The binder in this study covers a stretch of β-strands on a cell wall biosynthesis glycosyltransferase from Micrococcaceae, a surface where small, uncharged side chains lie among charged ones.

Target sequence: MSPSTPAHDPDLLTQLNRVGFYPALIADVLSEELEGAAPLRHLLHLETHVEHAEVHRHATILVLTAQALVILHVDDHQPEDSSEAVANVSAETVALPRVDSVVVSAIYPRPHEHRPGDGPRELTVGIAWSGGSRLDLGPAGCGDPNCEVDHGMSGQSVREDLVVRISADADGAKHLEHARSFARTLRSATSEAAWNPVAERAEHQPAAQPSGRPTAWLSRGNHR

Starting minibinder, 64 residues: GIRFGSRSYARFYRDENGDEIVDIRVYTEEEYEEFLEFLGLPDNAELVNEFRMMRFINYKLKIR

Modelled complex:
């Protein structure tokens, strides 16, 4: 039993229970995604959307660990003829060095009357990271569909992102300040990862770093 | 049929002054115009904030 898992984070579970957003499901998914890593900070942002006379909920759940940002997107959907909701959960774990930017935009009312300690009324957080390398791999420099010559391969990493927009009026000033604190902590963690890559390399490094060794290549690097 | 991006949405709430607010997040200005028509926001809806972040354009309107 690990006290560091999301199942033992009473602040997140308390928030999920309060809003009634599938706390057992989220805890299980987070526990699997974290694989024992300690959750240092989290952000839960729940949105209720109205589209075409339908209401659905979307949650963005961010969990920061020492080495990674865990990102969950949870959408619920209630079929018209059922009292039972269905949830779609997607999860991604992003190593902190892969986080390219954390952008914070804030709106302050009456700037000429600003006093120390006054917070913004709106906060928008954008997070971008480098995606996987499988996208856009194709033959380099050849437009001939009948070409048999191997021109090599080229590819690009696709940049992925998310945006969370929080309003003190809609979501509460305390939630906004929590999100602001989360963004600062995430930004600090990404800066530390850039200076101390040993933590990131140790997490992804095989026991033997066998550049060109068949066993490690066979199990991990069978990309050829 | 109106087609909106997968992360596009509108959110309604009241601000601290009691005014009705609509936050809109879309991918393009064309989508914004279609979203306004879909929501039925008339000429009295006043745009009070607009900015771009990441792939999105974010709008805030006040309705009186």
């Amino acid at each position: 039993m690990s006290p560091s898992t999301p199942a033992h984070d009473p602040d997140l579970l308390t928030q999920l229970n309060r809003v009634g957003f599938y706390p057992a499901l989220i805890a299980d998914v987070l526990s699997e995604e974290l694989e024992g890593a300690a959750p240092l900070r989290h952000l839960l942002h729940l949105e209720t959307h109205v589209e075409h006379a339908e209401v659905h909920r979307h949650a963005t759940i961010l969990v920061l660990t020492a080495q990674a940002l865990v990102i969950l997107h949870v959408d619920d959907h209630q079929p018209e003829d059922s009292s039972e909701a269905v949830a779609n959960v997607s999860a991604e774990t992003v190593a902190l060095p892969r986080v390219d930017s954390v952008v914070v935009s804030a709106i302050y009312p009456r700037p000429h009357e600003h006093r120390p300690g006054d917070g913004p009324r709106e906060l928008t957080v954008g997070i971008a990271w480098s995606g996987g390398s499988r996208l856009d791999l194709g033959p380099a420099g050849c437009g001939d569909p009948n070409c048999e010559v191997d021109h090599g391969m080229s590819g690009q990493s696709v940049r992925e992102d998310l945006v969370v927009r929080i309003s003190a009026d809609a979501d509460g000033a305390k939630h906004l300040e929590h999100a602001r604190s989360f963004a600062r902590t995430l930004r600090s963690a990404t800066s530390e990862a850039a200076w101390n890559p040993v933590a990131e390399r140790a997490e992804h490094q095989p026991a033997a770093q066998p550049s060109g060794r068949p066993t490690a290549w066979l199990s991990r690097g069978n990309h050829r | 049929g109106i087609r909106f991006g997968s992360r596009s949405y509108a959110r309604f709430y009241r601000d601290e002054n009691g005014d009705e607010i609509v936050d809109i997040r879309v991918y393009t200005e064309e989508e914004y115009e279609e979203f306004l028509e879909f929501l039925g926001l008339p000429d009295n809806a006043e745009l009070v904030n607009e900015f771009r972040m990441m792939r999105f354009i974010n709008y805030k309107l006040k309705i009186r």

All structures and outcomes here are computed, not measured. Each step swaps residues in the parent, the best binder so far. Swapped residues are always the binder's, and their contact partners the target's.

Binder Glu16, in a loop, forms a salt bridge with target Arg121 but lies near Asp169. Were the binder to carry arginine in place of Glu16, how would it fare?

Result: Likely worse than the parent. No reliable pose emerges, so blaming the loss of the salt bridge is only a guess.

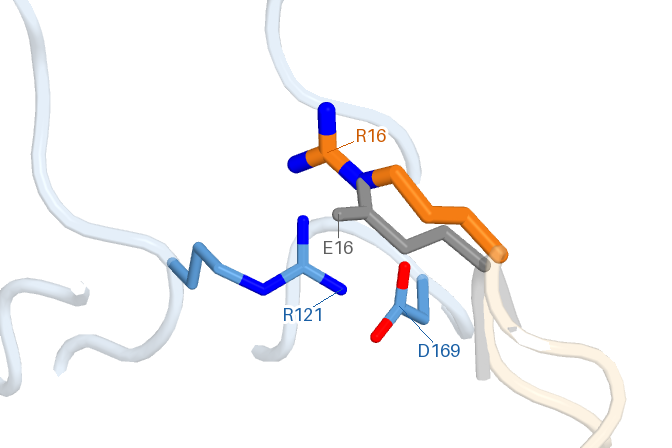
Arginine (orange) in place of Glu16 (gray), overlaid on the parent's pose, with target Arg121 and Asp169 (blue). Only one of the repeated predictions is pictured each time, with dashes for its possible hydrogen bonds; a bond that most other predictions lack is treated as absent in the text.

What is the effect of glutamine in place of Arg25, phenylalanine in place of Met53 and arginine in place of Lys60? On the parent's strands, Arg25 hydrogen-bonds to target Val163's backbone, Met53 covers Val103, Ser105, Thr124, Gly126 and Val163, and Lys60 pairs with Glu122.

Result: Negative, by prediction. The binder's placement is uncertain, and no single swap can be blamed.

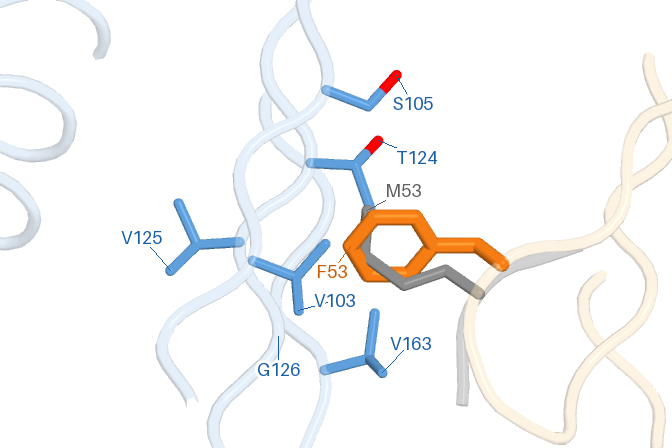
Phenylalanine in place of Met53, with target Val103, Thr124 and Val163.

Binder Lys60 sits between target Glu122 and the like-charged Arg165. Judge arginine in place of Lys60 alone: does binding drop?

Result: No, predicted binding holds about steady, and the parent stays. Arginine keeps both the salt bridge and the unfavorable neighbor, which may explain the tie.

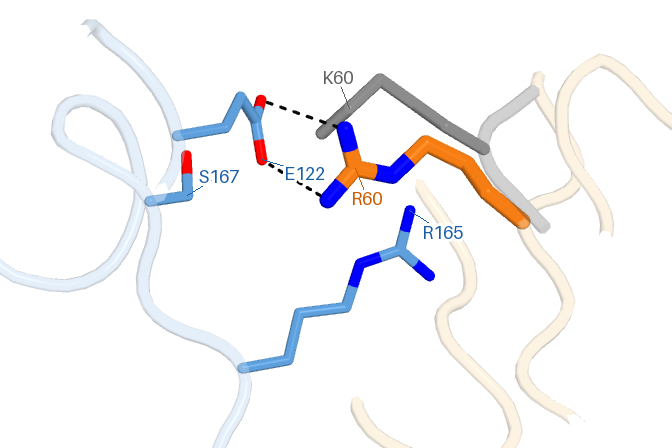
Arginine in place of Lys60, with target Glu122, Arg165 and Ser167.

What follows from serine in place of Ile24, asparagine in place of Phe51 and phenylalanine in place of Tyr59? Of these strand residues, Ile24 grazes target Arg165, Phe51 rests on Thr124, and Tyr59's backbone hydrogen-bonds to Arg165.

Result: Predicted binding becomes much weaker, with no dependable pose. Turning two hydrophobic residues polar may unsettle the binder's fold.

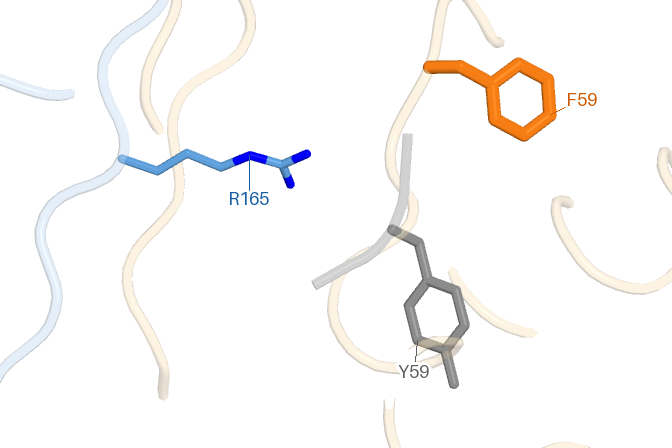
Phenylalanine in place of Tyr59, overlaid beside target Arg165.

Is a variant with leucine in place of Arg7, proline in place of Asp15 and alanine in place of Asp23 worse than the parent? Loop residue Arg7 leans on target His73; on the strands, Asp15 brushes Asp169 and Asp23 salt-bridges Arg165.

Result: Yes, it is predicted to be far worse, and it cannot be placed reliably. A lost charge pair or a strand disrupted by proline could be responsible.

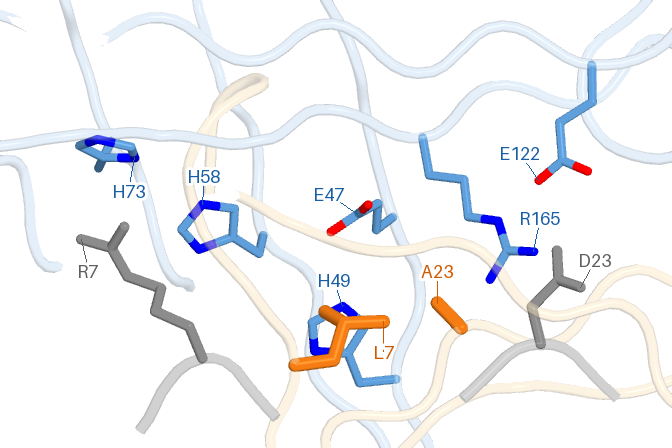
Leucine in place of Arg7 and alanine in place of Asp23, overlaid near target His73 and Arg165.

Weaker or stronger: histidine in place of Arg14, alanine in place of Asp23 and leucine in place of Arg25? Strand residue Arg14 hardly reaches target Asp169, while Asp23 holds Arg165 and Arg25 holds Val163's backbone.

Result: Much weaker in the prediction, with the pose unresolved. Both variants lacking Asp23 fare badly, suggesting that its salt bridge matters, though neither isolates it.

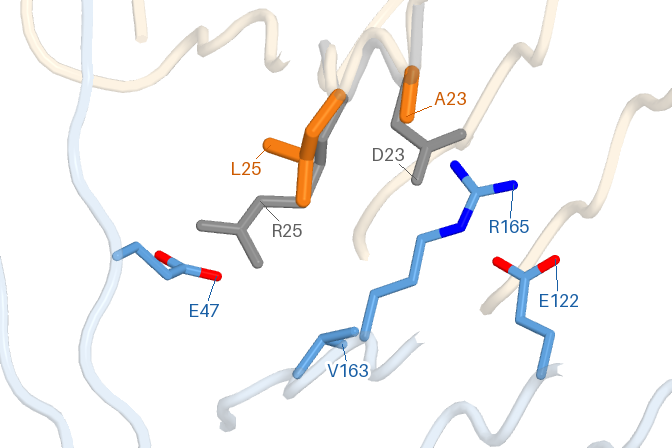
Leucine in place of Arg25 and alanine in place of Asp23, overlaid near target Val163 and Arg165.

How would the binder fare with lysine in place of Arg11, glutamine in place of Tyr13 and threonine in place of Glu16? On the first strand, Arg11 bonds to target Asp171 and Arg165's backbone, and Tyr13 lies across Ser167, Asp169 and Ala170. Nearby, Glu16 pairs with Arg121.

Result: Likely far worse. No clear pose forms, perhaps because three neighboring sets of contacts change together.

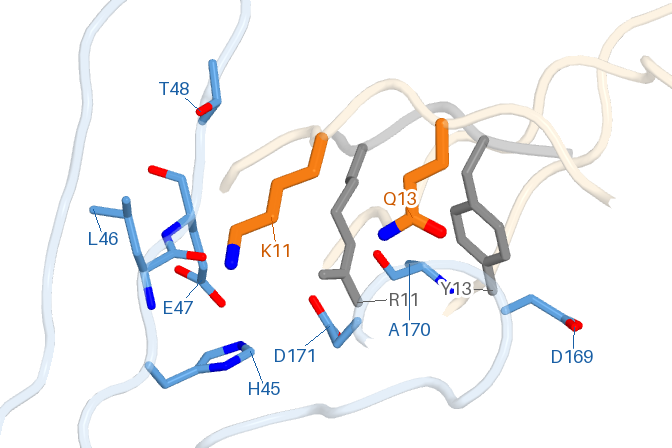
Lysine in place of Arg11 and glutamine in place of Tyr13, overlaid near target Glu47, Asp169 and Asp171.

What is the effect of asparagine in place of Phe4, glutamine in place of Arg25 and phenylalanine in place of Met53? Loop residue Phe4 skims target His52, Arg25 bonds to Val163's backbone, and Met53 covers the patch around Val103.

Result: Positive, by prediction, and this becomes the parent. Asn4 hydrogen-bonds to target His73, Ser90 and Glu92, Gln25 makes little contact, and Phe53 adds Val125 to the patch, whose small side chains plausibly leave room for a ring. The latter two swaps fared worse alongside Arg60, so Asn4 may be the difference, although it is not tested alone.

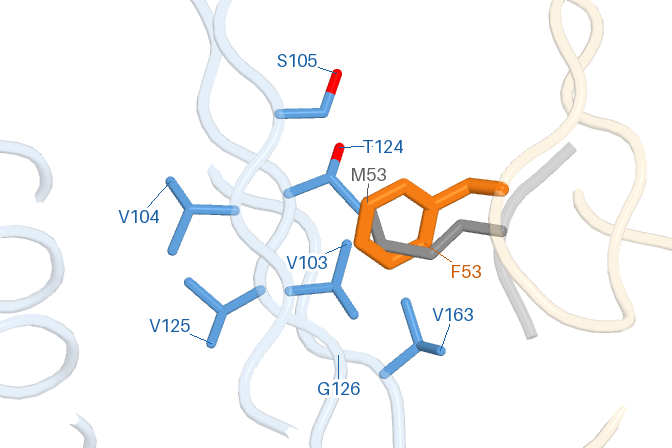
Phenylalanine in place of Met53, with target Val103, Val125 and Val163.

Judge valine in place of Tyr13, serine in place of Phe53 and tyrosine in place of Met54: does binding drop? Tyr13 lies against target Ser167, Asp169 and Ala170, Phe53 covers the valine patch, and loop residue Met54 touches Val103, Gly126, Ala128 and Asp161.

Result: Yes, predicted binding drops steeply, leaving no trustworthy pose. Losing two aromatic rings from established contacts probably costs packing.

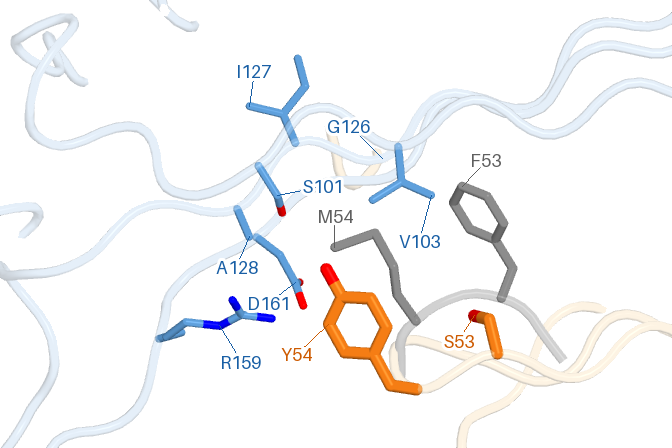
Tyrosine in place of Met54 and serine in place of Phe53, overlaid near target Val103, Gly126 and Ala128.

What comes of glutamate in place of Asn4, lysine in place of Tyr13 and tyrosine in place of Phe53? Asn4 bonds to target His73, Ser90 and Glu92, Tyr13 rests by Ala170, and Phe53 sits on the valine patch.

Result: Modelled binding becomes much weaker, and the placement doubtful. Glutamate may repel target Glu92, or the patch may resist a buried hydroxyl.

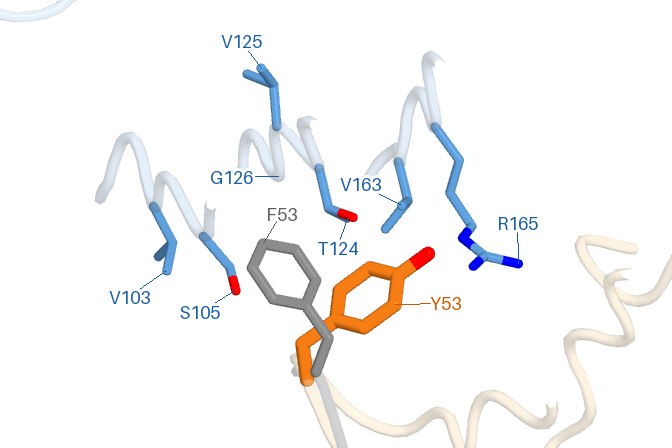
Tyrosine in place of Phe53, overlaid near target Val103, Val125 and Val163.

Binder Asn4 hydrogen-bonds to target His73, Ser90 and Glu92. Is tyrosine in place of Asn4, alone, worse than the parent?

Result: Yes, far worse by prediction, with no settled pose. This position seems to prefer a small, neutral amide to a bulky ring.

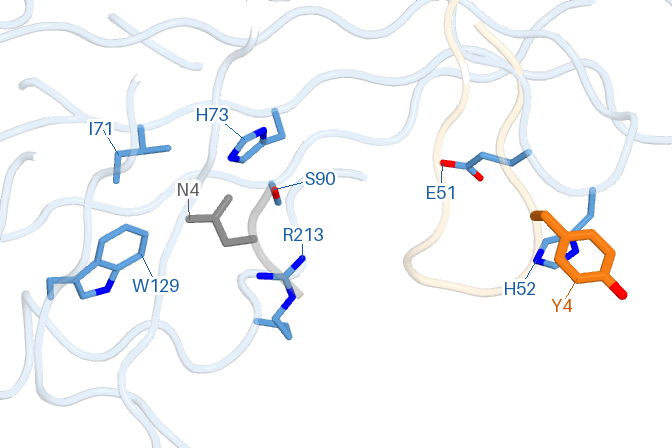
Tyrosine in place of Asn4, overlaid near target His52, His73 and Ser90.

Binder Asn58, on the fourth strand, touches and hydrogen-bonds to target Arg165. Weaker or stronger: leucine in place of Asn58?

Result: Stronger, as modelled, and the swap is kept. Leucine lies against Arg165, probably suiting its hydrocarbon stem. Binder Tyr9, Tyr13 and the Tyr59 backbone also gain hydrogen bonds to target Glu47, Ser167 and Arg165, respectively.

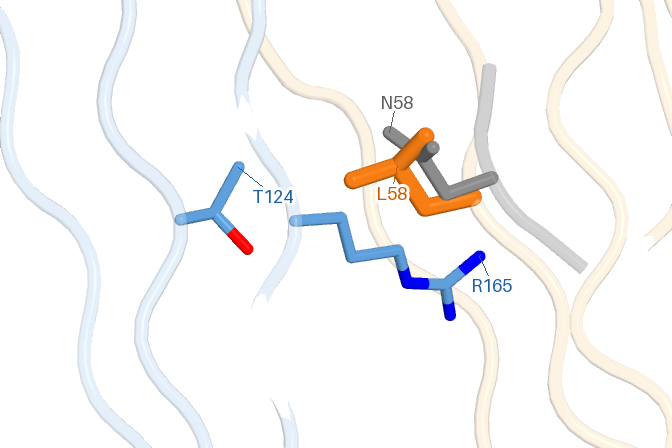
Leucine in place of Asn58, with target Thr124 and Arg165.

How would the binder fare with arginine in place of Glu16, tyrosine in place of Phe35 and methionine in place of Phe56? Glu16 pairs with target Arg121 near Asp169, helix residue Phe35 grazes Val50, Glu51 and His52, and strand residue Phe56 rests on Val163.

Result: Likely better, and all three swaps carry forward. Arg16 forms a salt bridge and a backbone hydrogen bond with target Asp169, Tyr35 meets Glu51, and Met56 scarcely reaches Val163. Trading repulsion for attraction at Asp169 may help, but Arg16 alone hurt the starting design, so any benefit apparently depends on other swaps.

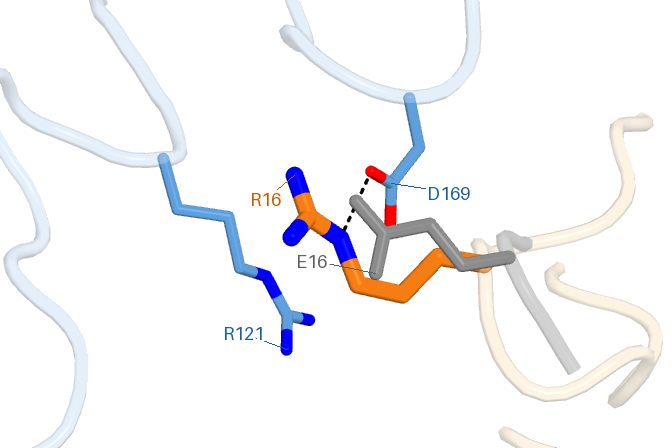
Arginine in place of Glu16, with target Arg121 and Asp169.

Binder Ile21, on the second strand, has no lasting contact with the target. What is the effect of methionine in place of Ile21?

Result: Negative, in the prediction. Methionine makes no steady contact either, while binder Tyr13 and Phe38 lose their packing against target Ser167 and Val50. The cause is presumably indirect, since β-branched isoleucine tends to stabilize strands.

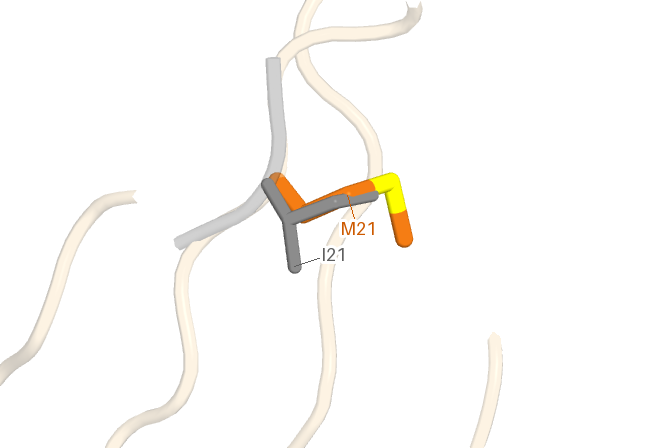
Methionine in place of Ile21, with no target residue close enough to draw.

Binder Lys60 still pairs with target Glu122 beside Arg165. Judge arginine in place of Lys60 in this parent: does binding drop?

Result: Yes, predicted binding drops. The salt bridge survives, but the pose shifts, and binder Tyr9 and Ala10 lose hydrogen bonds to target Glu47 and Val50. This parent may accommodate the larger side chain less easily than the starting design does.

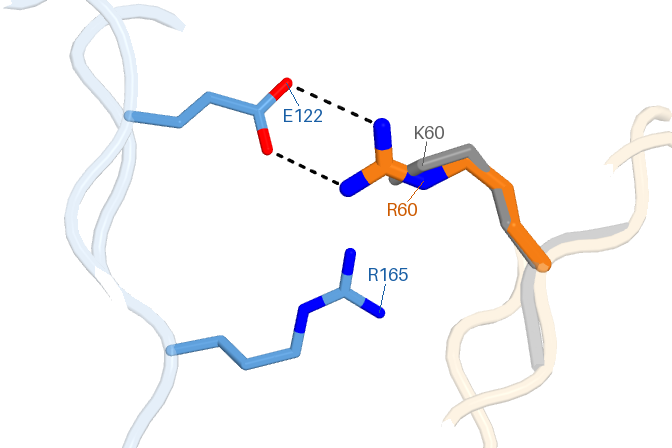
Arginine in place of Lys60, the parent overlaid on the new pose, with target Glu122 and Arg165.

What follows from proline in place of Phe12, proline in place of Glu20 and arginine in place of Lys60? All lie in strands: Phe12 touches target Val50, Glu20 has no regular partner, and Lys60 pairs with Glu122.

Result: Predicted binding becomes weaker. Pro12 and Arg60 keep those contacts, but binder Tyr9 and Tyr13 lose packing against target Glu47 and Ser167. Prolines may strain the strands, though Arg60 already hurts this parent by itself.

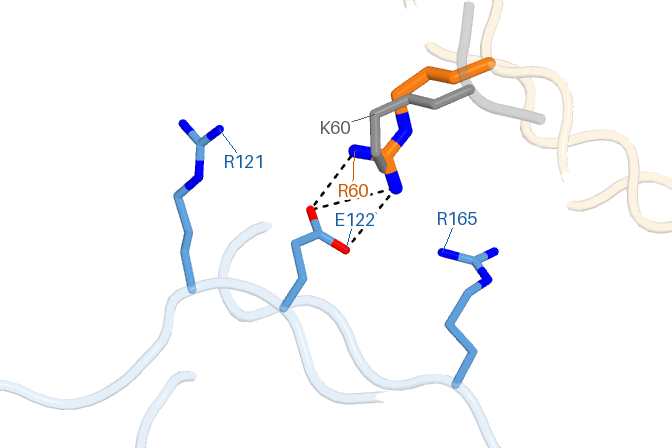
Arginine in place of Lys60, with target Arg121, Glu122 and Arg165.

The best design comes from the thirteenth step and carries Asn4, Arg16, Gln25, Tyr35, Phe53, Met56 and Leu58. Its interface is confidently modelled, and it is predicted to bind far better than the start.

Final sequence: GIRNGSRSYARFYRDRNGDEIVDIQVYTEEEYEEYLEFLGLPDNAELVNEFRFMRMILYKLKIR

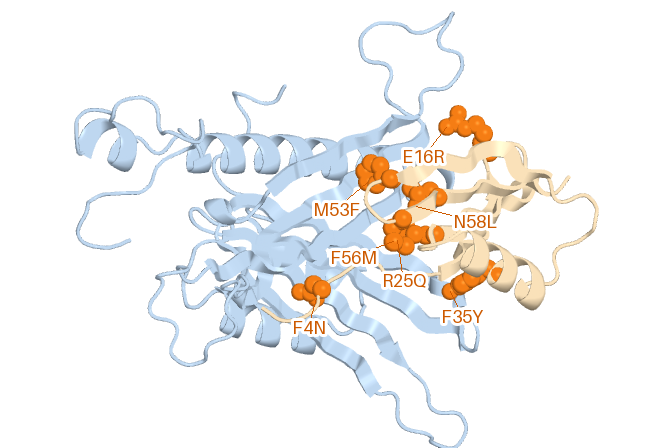
The final complex, with the target pale blue, the binder pale orange and side chains that differ from the start as orange spheres.

The predictions favor a binder with nonpolar Phe53 and Met54 over the target's patch around Val103 and Gly126. Around target Arg165, they favor hydrophobic Leu58, acidic Asp23 and a backbone hydrogen bond from Tyr59. The binder's first strand supplies aromatic Tyr9 and Tyr13 against target Glu47 and Ser167, while basic Arg7, Arg11, Arg16, Arg55 and Lys60 meet target Asp75, Asp171, Asp169, Asp161 and Glu122, respectively. Asparagine is favored at binder position 4, although its earlier hydrogen bonds are not evident in the final interface.

Single swaps argue against tyrosine at binder position 4, methionine at 21 and, in the final design, arginine at 60. Combined swaps argue, less directly, against putting prolines in strands, removing Asp23 or Tyr13, and making position 53 polar.